A helical minibinder against Ave

The starting design is a 91-residue minibinder that lays its first and third helices along a helix of its target, Ave from Flustrina.

Target sequence: MDSNQKRKSKLKPLHLWSVDDVLHWLRKHIGEGYYIAYGNTFKEHAITGRTLKRLNESGLIRMGMKNRQHRVDLLAKISVLKIKSDVVELQSVVPTSSSTST

Starting design: SDDIPEEFRPALKRIRRILRRLRKTVKDDKKDEKRKKKKNKRLDKIDDLVDEAIRYLKGGDPESIEKAIKILDKILDKLRKFVDELAKNNN

Co-folded model of the target and the binder:
């Protein structure tokens, strides 16, 4: 009922995220502290969803993220985001030929 | 030790659902019993990888979580390959 309509607007594929989408994610899902510390850095480096998918520790170091714990935490969160995006994409192509009860 | 980080739970739930649907697809295909057994063994190995990833996630330390993430990425690659092969064989 209402749950189906709640989810449609939030299933934007990660590779289509703009810089603003990434900044929103950083602030909302990683935390205000990370947004304050690194938001401008992400903006200056034009980190889109596509770029976010390819970021590694070397990339974060080059962007000036000196705190190792922050790099480890952020990379884990990025990896979770990538996994979620990939799982949703995969689920859409899994055969649904049966009239399944959910 | 029982706690999986909350951020991983939705992805794991979806992976389990995908596996259930794939097993049903294999079960409903009665054309090739020998290939059915091979397909089920592949799905069994993927289930084992899910269990392994969960064990690492329960470790909670950054190294264990990093290993779990690599295993989850491997799981998705294997599932994608499995799905592609199923679509190819149906046509």

All structures and binding outcomes here are computed, and none has been checked by experiment. The binder's Phe8, Ile15, Ile18, Leu72, Leu76, Leu79 and Val83 cover a nonpolar stripe formed by Ave's Val80, Ile83, Val87, Leu90 and Val94. Each new design is made from the best so far, called the template, and every change is to the binder.

With arginine in place of Phe8 and lysine in place of Arg21, the complex is predicted to form far less readily. The binder sits differently: position 8 leaves Ave's Val80 for Leu90, and position 21 loses Ave's Val94. A charge may suit the nonpolar stripe poorly, though the two changes cannot be separated.

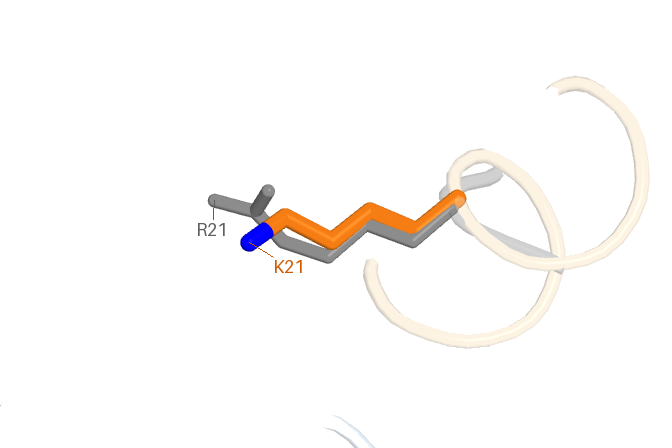
Lysine in place of Arg21, with the old binder overlaid on the new pose; close-ups show old side chains gray, new ones orange and target residues blue, though none is near enough here. The close-ups each come from a single predicted structure, whose polar contacts are dashed; a bond that most other predictions lack is treated as absent in the text.

The design with arginine in place of Ile15 and leucine in place of Arg21 is expected to associate less readily than the template. In an altered pose, position 15 gives up Ave's Val87 and only grazes Gln91, while position 21 moves from Ave's Val94 to Ile83. Burying arginine against a valine is probably costly.

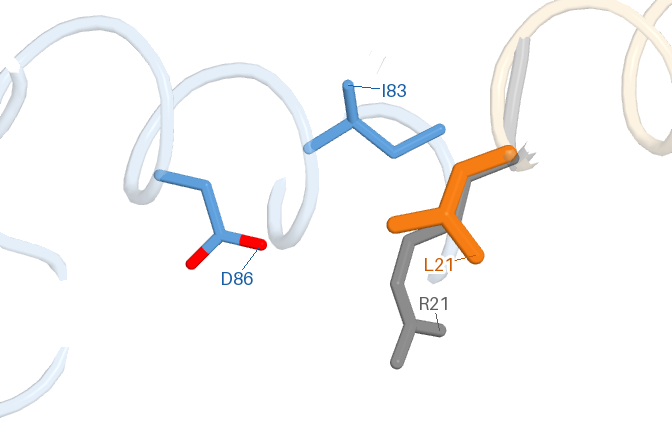
Leucine in place of Arg21, near Ave's Ile83 and Asp86, with the old binder overlaid.

With threonine in place of Ile69 and histidine in place of Leu79, predicted affinity moves sharply downward. The positions still meet Ave's Ser79 and Leu90 respectively, but with more polar side chains. The binder's Asp73 gains a salt bridge to Ave's Lys82, apparently too little to offset losses such as Ile15's contact with Ave's Val87.

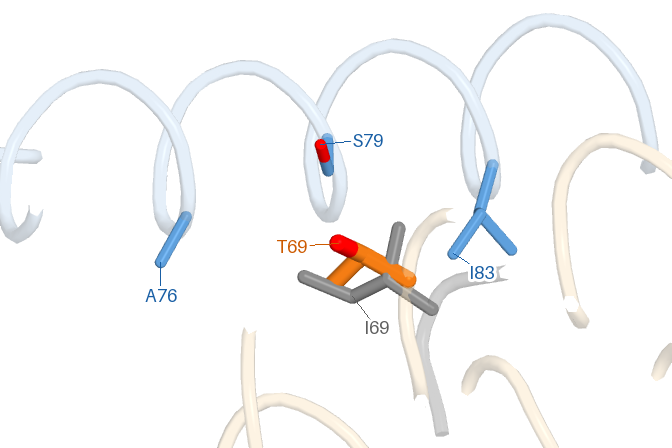
Threonine in place of Ile69, near Ave's Ala76, Ser79 and Ile83.

What tyrosine in place of Ala11 and aspartate in place of Arg80 produce is much weaker predicted binding. No reliable pose emerges. Ala11 lies close to Ave's Ile83, Lys84 and Val87, where a ring may not fit, and aspartate would replace a long side chain resting on Ave's Leu90 with an acid near its Asp86.

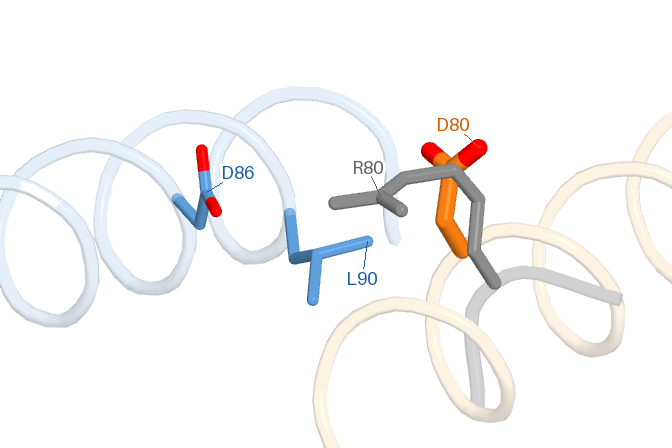
Aspartate in place of Arg80, near Ave's Asp86 and Leu90.

If the binder takes serine in place of Glu7 and histidine in place of Arg80, the complex is predicted to form far less readily. Its arrangement is uncertain. Serine cannot reproduce Glu7's salt bridge to Ave's Lys77, and histidine may lack the reach to cover Ave's Leu90.

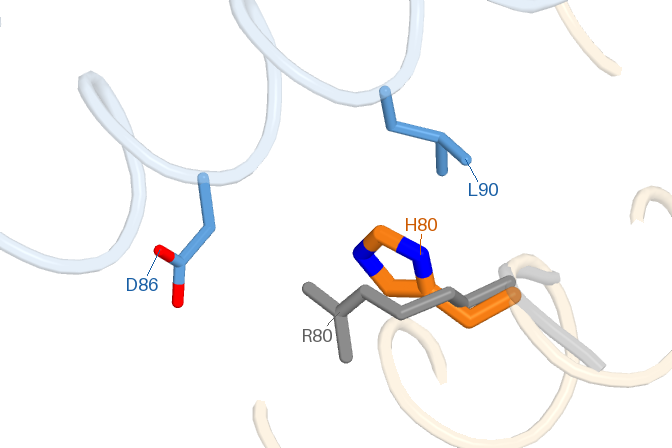
Histidine in place of Arg80, laid onto the template's pose beside Ave's Asp86 and Leu90.

A design carrying tryptophan in place of both Glu7 and Ile15 is modelled as associating less readily. Position 7 travels from Ave's Lys77 and Val80 to Val94 and Pro95, and position 15 from Ave's Val87 to Leu90. The bulky rings find nonpolar partners, but in a different pose and without Glu7's salt bridge.

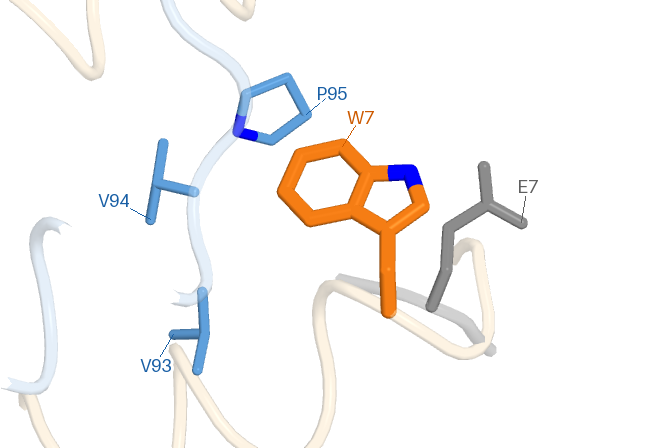
Tryptophan in place of Glu7, near Ave's Val93, Val94 and Pro95, with the old binder overlaid.

With asparagine in place of Arg21 and phenylalanine in place of Leu79, computed affinity falls steeply. The original residues rest on Ave's Val94 and Leu90 respectively, while the new design cannot be placed with confidence. A ring at position 79 may crowd the interface, as histidine may also do.

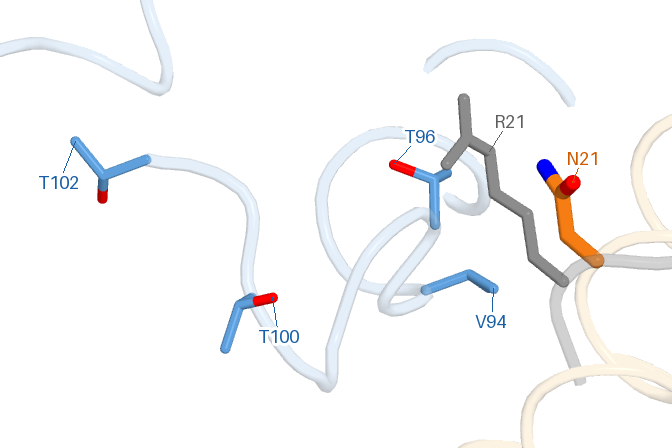
Asparagine in place of Arg21, near Ave's Val94, Thr96, Thr100 and Thr102.

Phenylalanine in place of Arg14 and isoleucine in place of Val83 produce weaker predicted binding. The isoleucine keeps valine's contacts with Ave's Leu90, Val93 and Val94. The phenylalanine retains Ave's Val87 but loses its Val88 and the hydrogen bond to its Gln91, which may contribute to the decline.

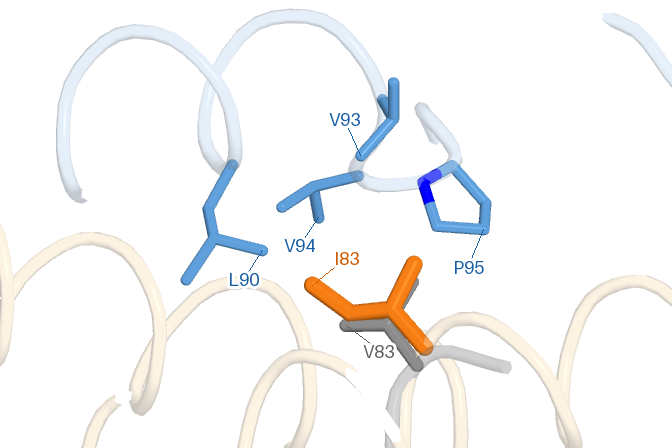
Isoleucine in place of Val83, near Ave's Leu90, Val93, Val94 and Pro95.

Given methionine in place of Phe8 and lysine in place of Arg80, the complex is expected to form less readily. Even these conservative changes rearrange it: position 8 moves from Ave's Val80 to Leu90, and position 80 leaves that leucine to brush Ave's His29 and Val80. Shape seems to matter beyond hydrophobicity and charge.

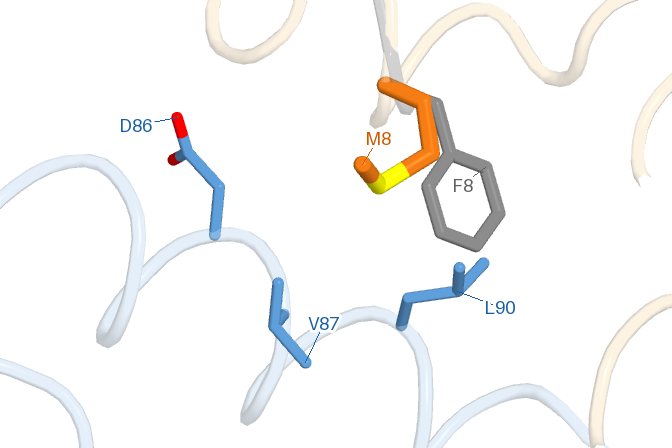
Methionine in place of Phe8, near Ave's Asp86, Val87 and Leu90, with the old binder overlaid.

The design with glutamate in place of Arg14 and valine in place of Thr25 is predicted to associate about as readily as the template. Despite its reversed charge, glutamate still meets Ave's Val87 and hydrogen bonds to its Gln91. Valine firms up a glancing contact with Ave's Pro95. Neither change is kept, and the starting design remains the template.

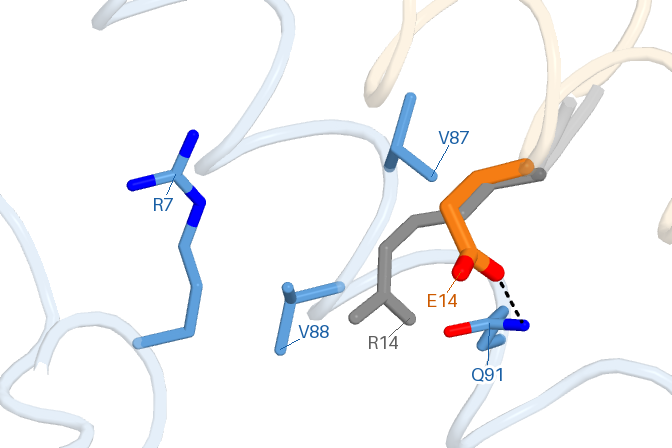
Glutamate in place of Arg14, near Ave's Arg7, Val87, Val88 and Gln91.

With phenylalanine in place of Thr25 and glutamate in place of Arg80, modelled affinity moves far downward. There is no dependable pose to inspect. An acid at position 80 may again be repelled by Ave's Asp86, although the added bulk beside Ave's Pro95 could also interfere.

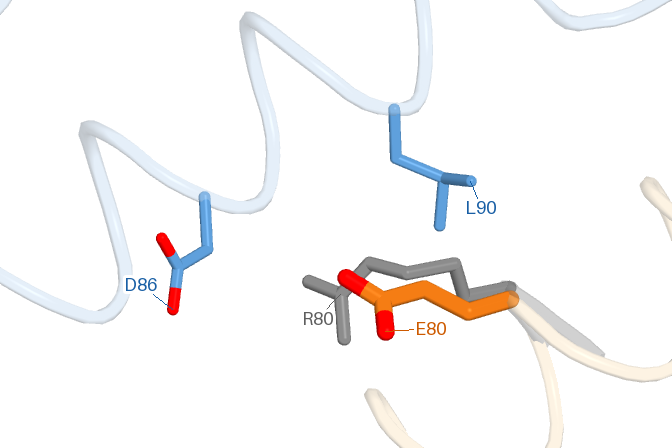
Glutamate in place of Arg80, laid onto the template's pose beside Ave's Asp86 and Leu90.

What methionine in place of Ile18 and alanine in place of Leu79 produce is much tighter predicted binding. Position 18 keeps Ave's Leu90 and Gln91 and trades Val94 for Val87, while alanine only skims that leucine. The binder shifts, bringing its Phe8, Ile15 and Ile65 against Ave's Ala76, Ile83 and Val72 respectively, though its Arg14 loses the hydrogen bond. A small residue paired with a flexible one plausibly lets the helices settle better. This design becomes the template.

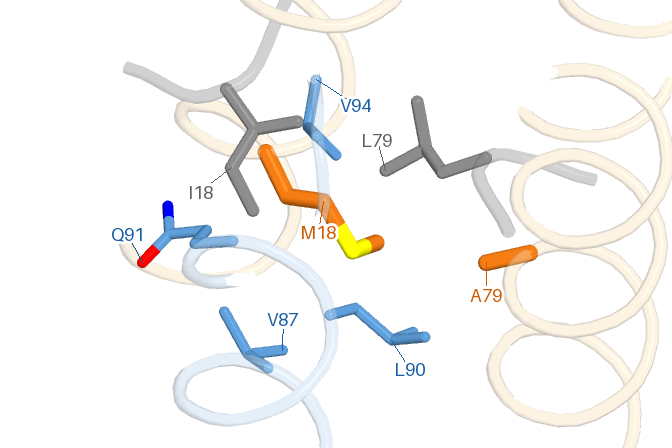
Methionine in place of Ile18 and alanine in place of Leu79, near Ave's Val87, Leu90, Gln91 and Val94.

If the binder takes leucine in place of Ala11 and asparagine in place of Ile15, the complex is predicted to form far less readily. Both original residues now press on Ave's Ile83, and no trustworthy pose survives their replacement. Leucine may be too large for this spot, and asparagine too polar.

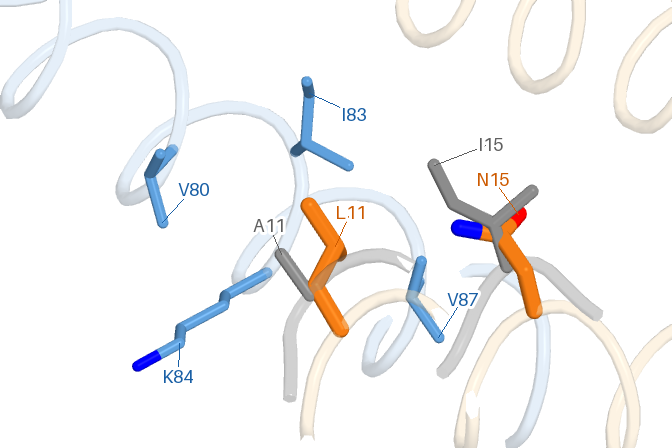
Leucine in place of Ala11 and asparagine in place of Ile15, near Ave's Val80, Ile83, Lys84 and Val87.

The design with lysine in place of Arg14 and isoleucine in place of Leu72 is expected to associate more readily than the template. Position 14 still meets Ave's Lys84 and Val87, and position 72 Ave's Ile83, so these contacts do not explain the gain. The binder's Phe8 now also reaches Ave's Ser79, suggesting a subtle adjustment of fit. Both changes join the template.

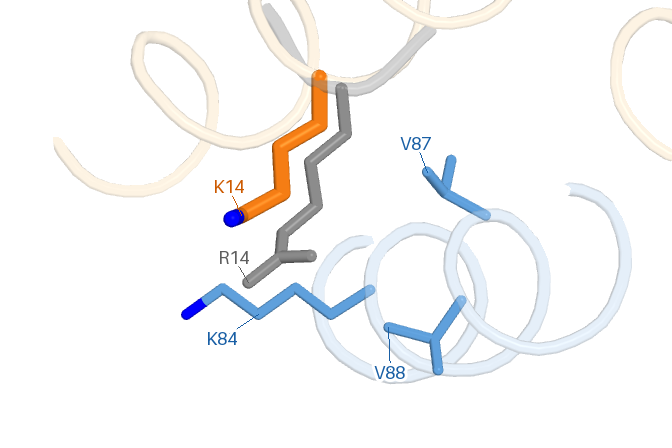
Lysine in place of Arg14, near Ave's Lys84, Val87 and Val88.

With glutamate in place of Ile15 and isoleucine in place of Arg80, predicted affinity moves downward. In this template Arg80, although near Ave's like-charged Lys53, forms salt bridges with Ave's Asp86 and Glu89 and lies against its Leu90. Isoleucine loses both bridges and scarcely reaches the leucine. The pose shifts, and glutamate only brushes Ave's Ile83, formerly covered by the binder's Ile15.

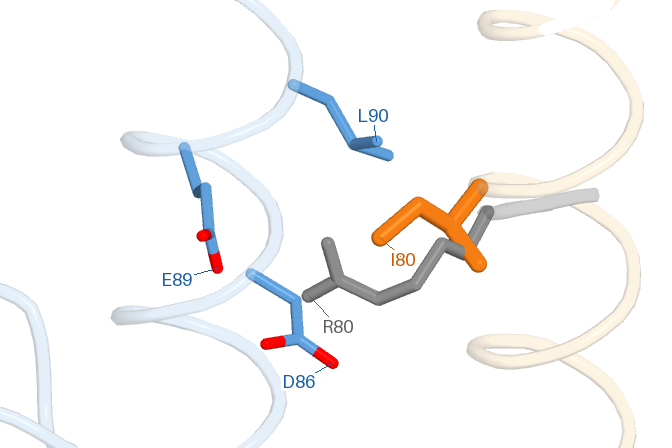
Isoleucine in place of Arg80, near Ave's Asp86, Glu89 and Leu90.

Leucine in place of both Phe8 and Pro62 produces weaker modelled binding. Position 62 stays on Ave's Val72, while position 8 keeps Ave's Val80 but exchanges Ala76 and Ser79 for Ile83. The binder slips: its Ile4 gains contacts, but Glu7 loses its salt bridge, and Ala11 and Ile15 leave Ave's Ile83. The aromatic ring may help hold the helices in register.

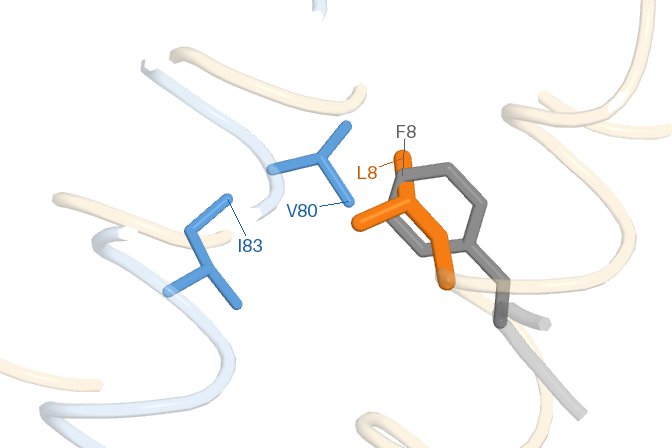
Leucine in place of Phe8, near Ave's Val80 and Ile83, with the old binder overlaid.

The best design overall carries methionine in place of Ile18, alanine in place of Leu79, lysine in place of Arg14 and isoleucine in place of Leu72. Its interface is confidently modelled, and its predicted binding is far better than that of the starting design.

Final design: SDDIPEEFRPALKKIRRMLRRLRKTVKDDKKDEKRKKKKNKRLDKIDDLVDEAIRYLKGGDPESIEKAIKIIDKILDKARKFVDELAKNNN

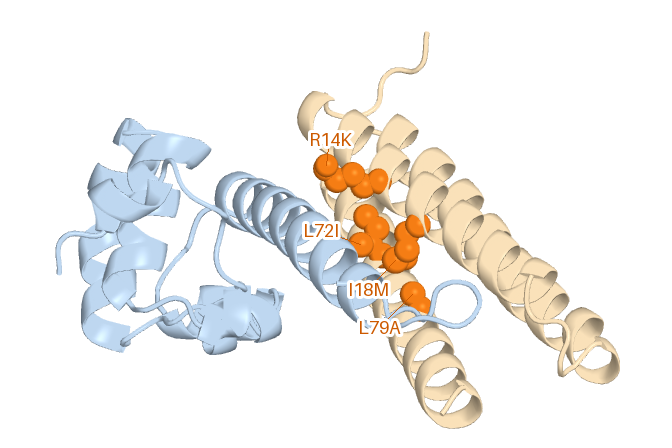
The whole final complex, with Ave pale blue, the binder pale orange and side chains that differ from the start as orange spheres.

The predictions favor a binder that fits closely over Ave's nonpolar stripe, though the paired changes make each residue's role an inference. On the first helix, this means aromatic Phe8 over Ave's Ala76, Ser79 and Val80, small Ala11 and aliphatic Ile15 against Ave's Ile83, and long, flexible Lys14 and Met18 around Ave's Val87. On the third, it means aliphatic residues at 69, 72, 76 and 83, with a small one at 79 accompanying Met18.

Complementary charges border this core: the binder's Glu7 pairs with Ave's Lys77, Asp73 with Ave's Lys82, and Arg80 with Ave's Asp86 and Glu89. The predictions disfavor designs with bulk at binder position 11, rings at 79, polar or oversized residues at 15, or any of the tested replacements for Glu7, Phe8 and Arg80.